The target is an N-acetyltransferase from Alphaproteobacteria.

Target sequence: MVFGDRDAGGGSVTSLTIERLGKDLTALEDALLAAQLPIDDLQEPDRLFFRFKEDADLVAFAGLEGRGPNRLIRSIVVVEERRNSGLGRDIISSLETLAHDIGVSTLHLLTTDAAPFFARLGYAVCDRAAAPAAIAMSREFAGLCPASAIYMVKELRR

Starting minibinder: METFAQRFREFLREKGFNSPFILIRDEDAKKPEEYKAIPKNLSPEESEIFYRLWREFIEEAKRQ

Predicted structure:
Amino acid sequence: MVFGDRDAGGGSVTSLTIERLGKDLTALEDALLAAQLPIDDLQEPDRLFFRFKEDADLVAFAGLEGRGPNRLIRSIVVVEERRNSGLGRDIISSLETLAHDIGVSTLHLLTTDAAPFFARLGYAVCDRAAAPAAIAMSREFAGLCPASAIYMVKELRR
Amino acid sequence: METFAQRFREFLREKGFNSPFILIRDEDAKKPEEYKAIPKNLSPEESEIFYRLWREFIEEAKRQ
């Protein structure tokens, strides 16, 4: 996941357009590679990928992995020129709104260096041994993410 | 207004209902009815008003 350290601030954007990506993931792959993030499993099933736009401007990519009420957040990249502009909170809030709308009750993630950011957004550090089977079986838990990555969880309400 | 989001934001403002929302669509969507709007942090009563305004906006957009 790639955020600027100052992305947790209150942004001025009150509405984002979320576009679900189709079969052509070239733009997402390019963004992930430039951020030195994995691209090996993007075409596997049970993955949804999105671009986030402020009006016409691309600001981020993000993904959800899994089926059912527990989903893994993955592949978050804020575009370089928008990092540290306070958009991270708005992007995660919008992803949470979308996830809730499609029936997700709990969001999970692994992060090496964004734990303080997610903690400010209400995510709590959790033991990997407590992960639901659907999350524990993911490529990220199996080794795609470093063993040092911190597991964090948030329950969605309302 | 250039984007669909900008147009809906202005529509809401004109109706005195300035609230945050997200728009969701597939990347290849072209028609107004292929967009979904979801309000952020509204009561059930406020959400009902939001969705009525969204339907009005969509009907106007379809005529253009």

Every structure and outcome here is a computational prediction, with no lab measurement behind it.

## Trial 1: Entering the first strand

The binder replacements P20N/F21I give a large predicted loss against the baseline, the best design so far, which changes only when a variant ranks better. Binder F21 makes a backbone hydrogen bond with target T14 and rests against S15, while I21 holds neither contact. N20 only grazes the target loop where P20 sat. This end of the binder's first strand appears to loosen, though either replacement could be responsible.

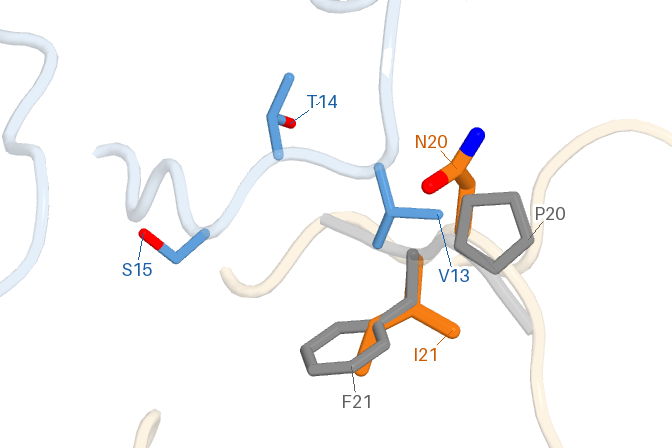
P20N/F21I near target V13, T14 and S15, with old side chains in gray, new ones in orange and target residues in blue. Here and below, any dashes link polar atoms that lie close in one sampled model; some don't hold up in repeat predictions, and the text doesn't count them.

## Trial 2: Two charged side chains

E27D/K36R underperforms in silico, although both charges and both salt bridges survive: binder D27 pairs with target R51, and binder R36 with target D101. What disappears is the hydrogen bond from E27 to the backbone of target G22. Aspartate, one carbon shorter, may be unable to reach both partners, but the effect of K36R is not tested separately.

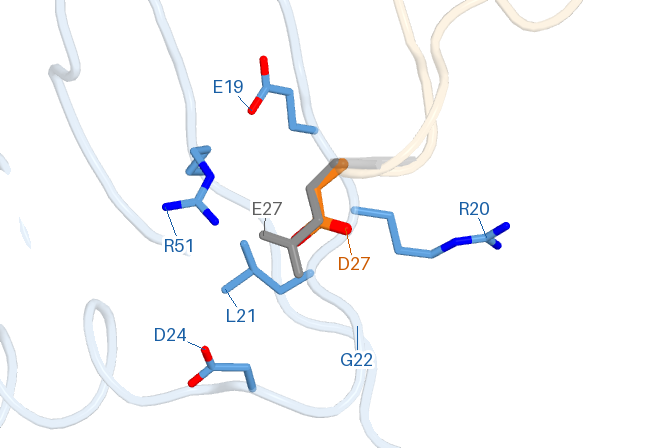
E27D beside target R20, L21, G22 and R51.

## Trial 3: The first helix and the following loop

With R9F/P20L, the design ranks worse. R9, on the binder's first helix, hydrogen-bonds to target S15 and forms a salt bridge with D55. Phenylalanine can do neither and finds no lasting partner. L20, meanwhile, lies against target V13 instead of T14. Losing arginine's polar links is a plausible cause, though the leucine may contribute.

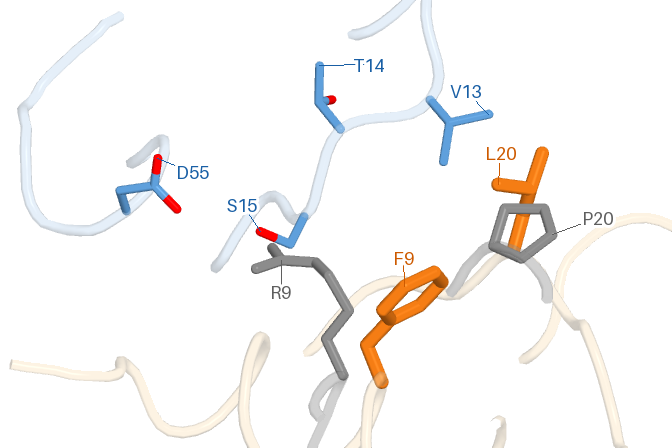
R9F/P20L with target V13, T14, S15 and D55.

## Trial 4: Two hydroxyl groups

A5T/F21S brings a large predicted loss. Binder T5 adds a hydrogen bond to target T17, but S21 only brushes target residues 14 to 16, without the backbone bond and packing that F21 supplied. As in trial 1, binder L23 also loses contact with target T17. Both variants remove the phenylalanine, suggesting that its ring helps seat the strand.

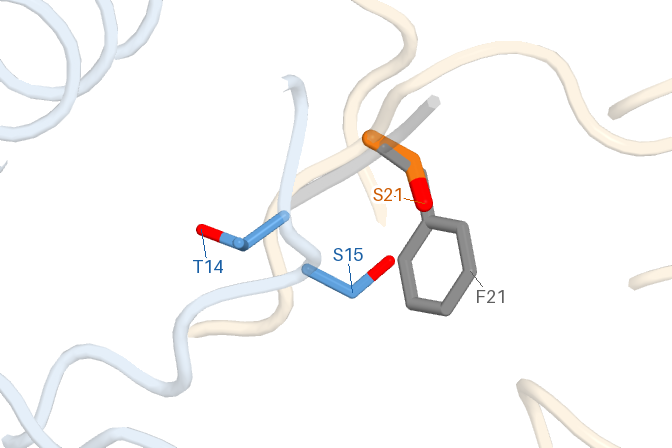
F21S next to target T14 and S15.

## Trial 5: Along the strand and beyond it

I22V/E27L ranks far worse than the baseline. Binder I22 lies against S94, T97 and L98 on a target helix, and the smaller valine gives up L98 while touching I18. L27 keeps the backbone bond to target R20, but its hydrocarbon side chain cannot form the salt bridge to R51 or the hydrogen bond to G22. Both losses could matter.

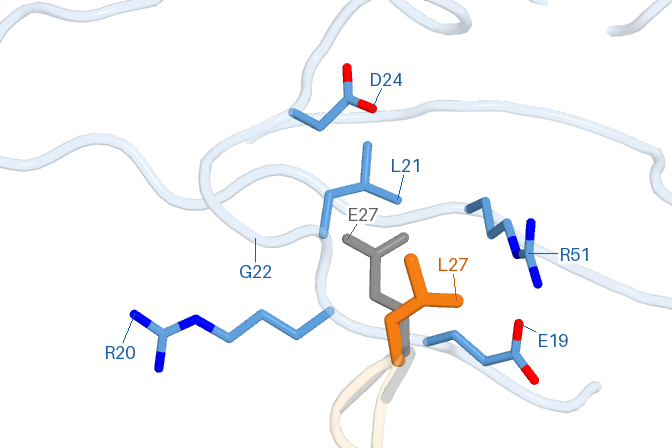
E27L among target E19, R20, L21, G22 and R51.

## Trial 6: An amide at position 27

E27Q alone produces a predicted loss. Glutamine is about the size of glutamate and preserves the hydrogen bonds to target R20 and G22, but it meets R51 without forming a salt bridge. The positive charges of binder R25 and target R51 also end up close together. On this baseline, the negative charge at position 27 seems useful in its own right.

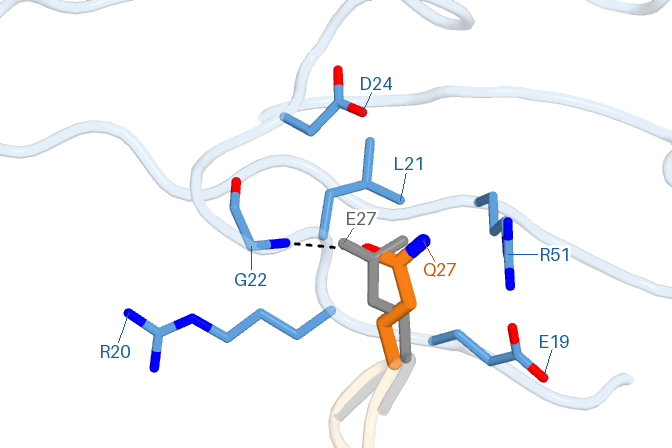
E27Q with target R20, L21, G22 and R51.

## Trial 7: One carbon at position 24

I24V outperforms the baseline in silico and is carried forward. Both residues sit in the binder's first strand and touch L98 on the target helix, so the contacts do not explain the gain. Valine keeps the branched, hydrophobic character that suits a strand, and may simply fit this space more easily.

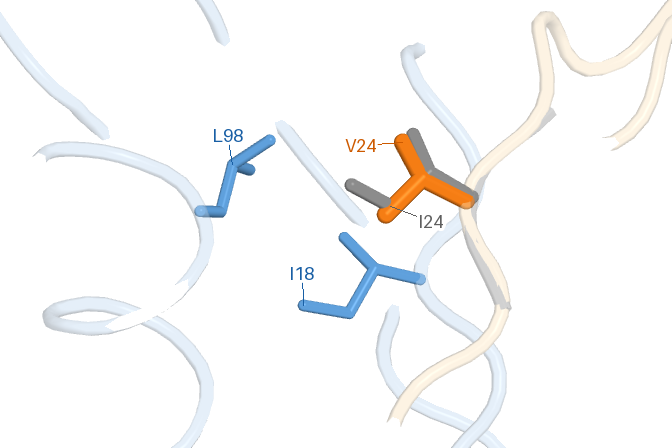
I24V near target I18 and L98.

## Trial 8: Two glutamates

Q6E/F21E is a large predicted loss, and the binder can no longer be placed on the target with confidence. In the baseline, binder Q6 touches target D55 and binder F21 touches target S15. The new contacts are unknown, but in the old arrangement E6 would sit beside another acid, and E21 would put a charge in place of an aromatic ring. Either could be disruptive.

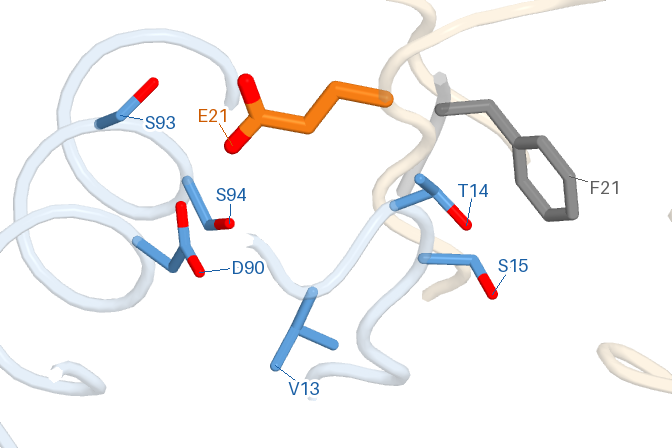
F21E, laid onto the baseline's pose, near target V13, T14 and S15.

## Trial 9: A replacement in each strand

R25K/I38L yields a predicted gain, and both replacements join the baseline. Binder K25 keeps the backbone bonds to target I18 and R20 and the salt bridge to E19. It also touches T17 and avoids arginine's close approach to the positively charged target K53. In the second strand, L38 covers target T97 and D101 just as isoleucine did. Less repulsion is an appealing explanation, but neither replacement is tested alone.

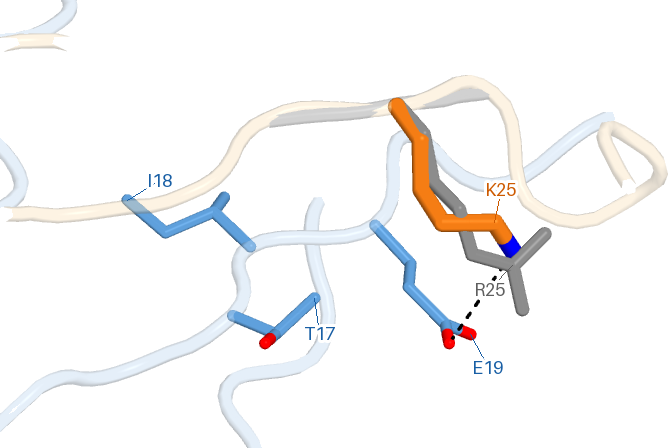
R25K alongside target T17, I18 and E19.

## Trial 10: Position 20 by itself

P20N ranks about the same as the baseline, so proline stays. The binder loop merely trades a faint contact with target T14 for one with V13. This tolerance points toward F21I as the costly part of trial 1, although the baseline has changed since then.

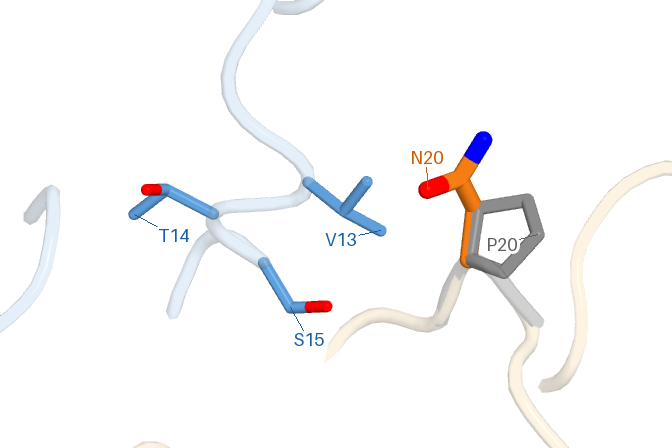
P20N beside target V13, T14 and S15.

## Trial 11: Histidine and asparagine

A5H/E27N underperforms by a wide margin in silico. Binder H5 reaches much further than alanine and hydrogen-bonds to the backbone of target T14 and L16, while binder F21 loses its contact with S15. The short, neutral N27 swaps the salt bridge to target R51 for a hydrogen bond and lets go of L21 and G22. Crowding at one end of the strand and a looser hold at the other may both contribute.

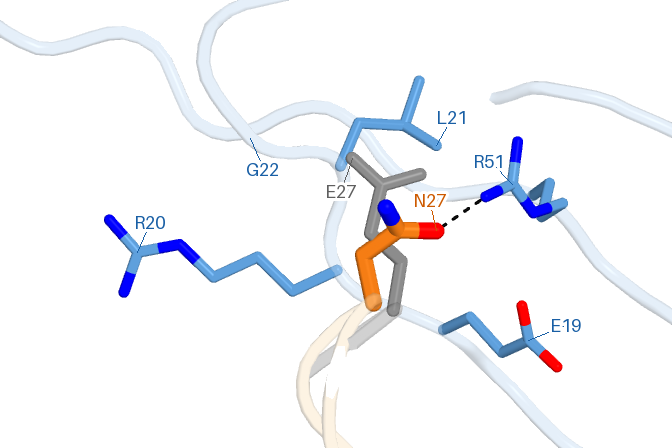
E27N near target R20, L21, G22 and R51.

## Trial 12: A loop serine

S19T leaves the ranking essentially unchanged and is not kept. Neither residue in this binder loop stays in contact with the target, so the extra methyl group probably has little to act on. Elsewhere, binder K40 shifts its packing from target S93 to S94.

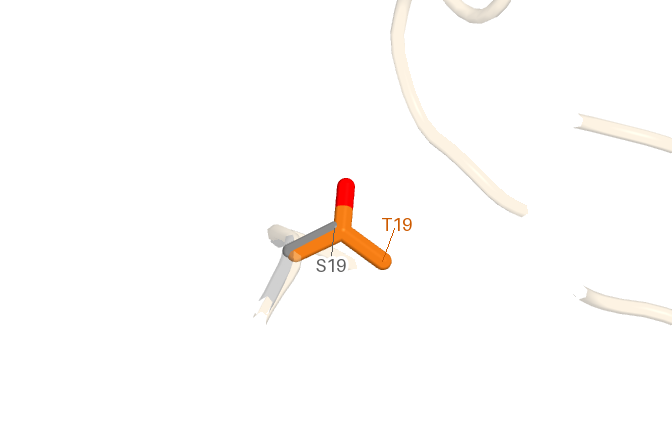
S19T, with no target residue close enough to be drawn.

## Trial 13: The end of the first strand

D26Y leads to a large predicted loss. Binder D26 only skims target R20, whereas tyrosine reaches target I102. That new hydrophobic contact comes with the loss of the backbone hydrogen bond between binder E27 and target R20. The bulky ring may pry the end of the strand away, showing how a position with little direct contact can still matter.

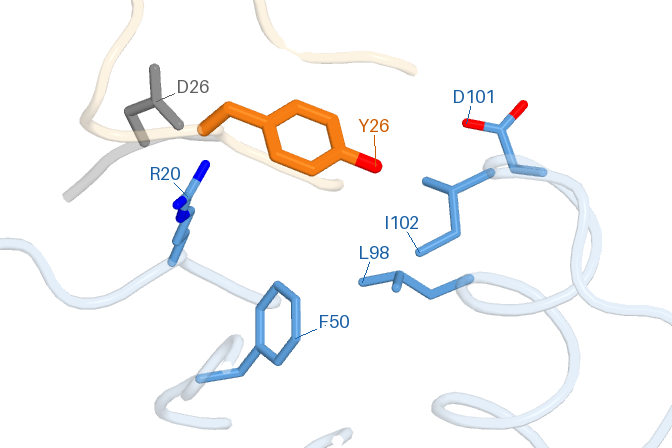
D26Y with target R20, F50, L98, D101 and I102.

## Trial 14: A loop and the second helix

P20N/E48K shows no clear predicted gain or loss, and the baseline stands. This time binder N20 touches target V13 and hydrogen-bonds to the backbone of T14, with no evident benefit. Position 48, on the binder's second helix, makes no consistent target contact with either charge.

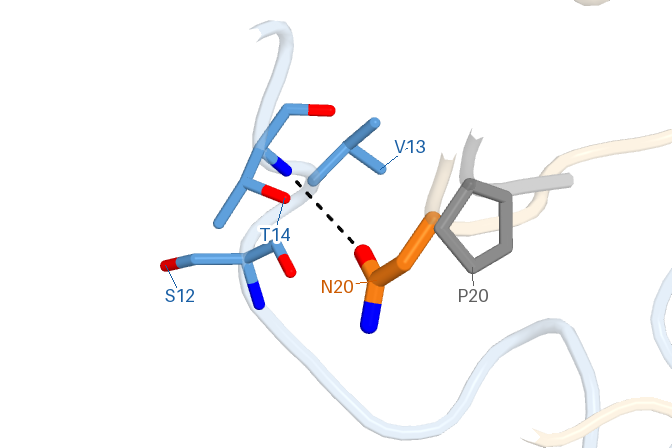
P20N next to target S12, V13 and T14.

## Trial 15: Positions 40 and 63

K40L/R63K ranks level with the baseline and is set aside. Binder K40 hydrogen-bonds to target S93 and S94, while leucine leans on T97 instead. Binder I22 also loses its contact with target L98, and position 63 stays clear of the interface. The lysine's hydrogen bonds appear dispensable, or else the new packing makes up for them.

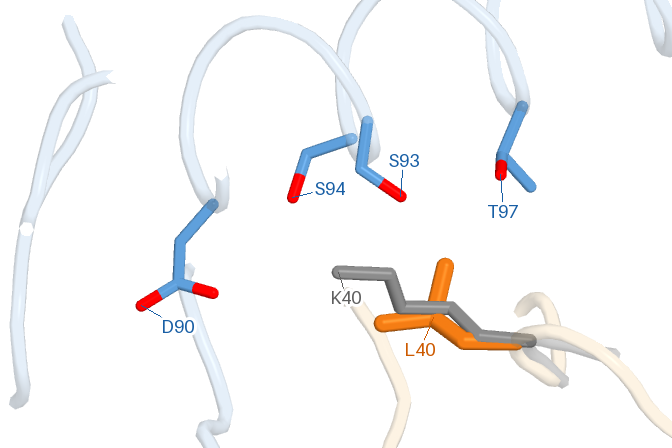
K40L near target D90, S93, S94 and T97.

## Trial 16: Serine at position 5

A5S makes little difference in silico, so alanine remains. Binder A5 lightly touches target S15, T17 and D55, and serine adds a hydrogen bond to S15. A small hydroxyl evidently fits, but such a bond may do little more than replace one with water.

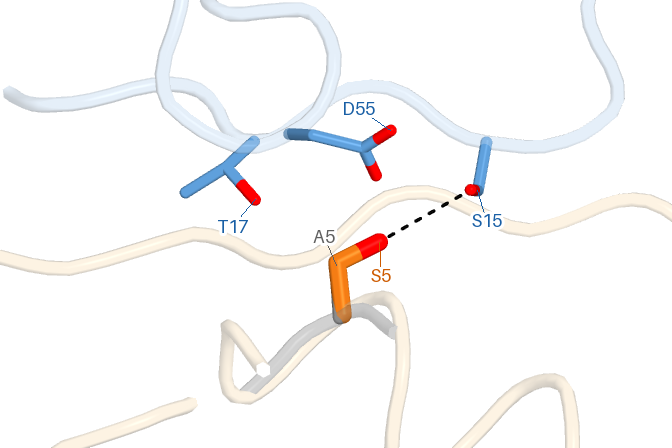
A5S with target S15, T17 and D55.

## Trial 17: Methionine and glutamine

Q6M/E27Q ranks about even with the baseline and is not adopted. Binder M6 touches target D55 as Q6 did. Q27 again keeps its hydrogen bonds to target R20 and G22 while losing the R51 salt bridge, the change that accompanied a loss in trial 6. Methionine may compensate, or the charge may matter less now that binder position 25 holds lysine. This pair cannot distinguish the two.

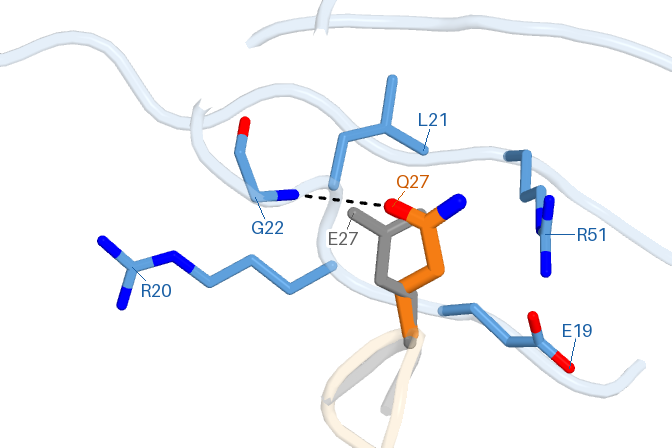
E27Q beside target E19, R20, L21, G22 and R51.

## Trial 18: An aromatic ring at position 25

With K25W, the design ranks far worse. Tryptophan preserves the backbone bonds to target I18 and R20 and the packing against T17 and E19, but the salt bridge to E19 becomes a hydrogen bond. The negative charges of binder E27 and target E19 also come close together. Lysine probably serves both to pair with E19 and to offset that repulsion.

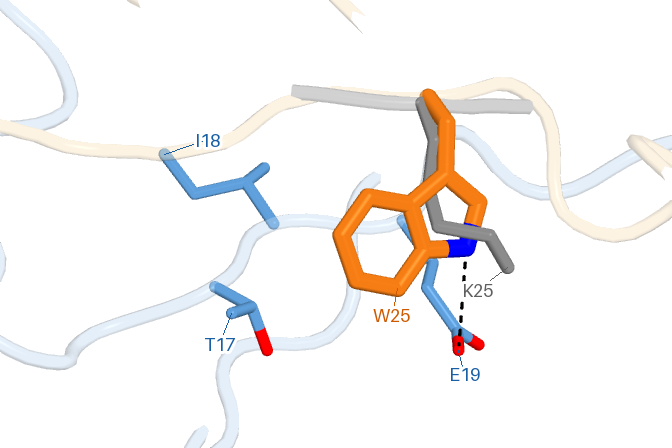
K25W alongside target T17, I18 and E19.

## Trial 19: Two hydrophobic swaps

F4L/V24I gives no appreciable predicted change and is not carried forward. Binder position 4 has no regular target partner either way. I24 touches target L98 as valine did, while binder I22 loses its own contact there. Since this undoes the replacement from trial 7, valine's advantage may depend on its surroundings, or F4L may mask the cost.

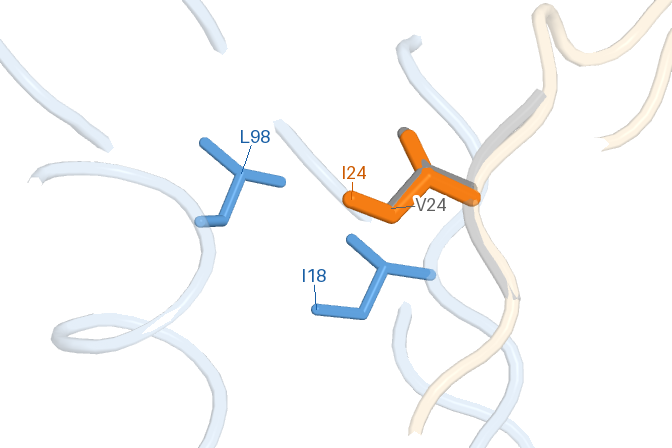
V24I near target I18 and L98.

## What this target wants

The best design overall carries I24V/R25K/I38L. It ranks far better than the starting binder, and its interface is predicted with confidence.

Final sequence: METFAQRFREFLREKGFNSPFILVKDEDAKKPEEYKALPKNLSPEESEIFYRLWREFIEEAKRQ

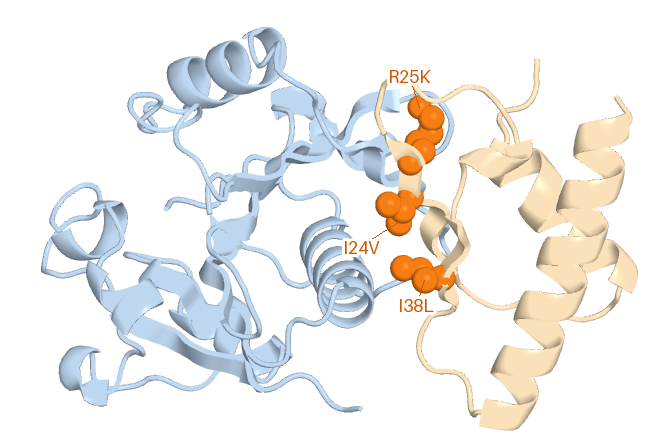
The final complex, with the target in pale blue, the binder in pale orange and the side chains that differ from the start as orange spheres.

The predictions favor a binder strand that pairs with the target's own: binder L23, K25 and E27 make backbone hydrogen bonds to target L16, I18 and R20. Modestly sized hydrophobic residues at binder positions 22, 24 and 38 cover the neighboring target helix around T97 and L98. Phenylalanine is favored at binder position 21, since every variant without it ranks far worse, though each also carries a second replacement.

Complementary charges surround this core. The predictions favor a positive residue at binder position 25, facing target E19, with lysine in the best design. At binder position 27, glutamate reaches both target R51 and G22, and glutamine breaks even only in one later pairing. Binder R9 and K36 add salt bridges to target D55 and D101, though neither is tested alone.

The clearest things to avoid are tryptophan at binder position 25 and tyrosine at 26. Short or hydrophobic side chains at 27 also look unfavorable, as may an acid at 6. Binder positions 19, 20 and 40 tolerate some change, and extra hydrogen bonds from positions 5 and 20 bring no predicted gain. Keeping the strands paired and the charges matched appears to count for more than adding contacts at the edges.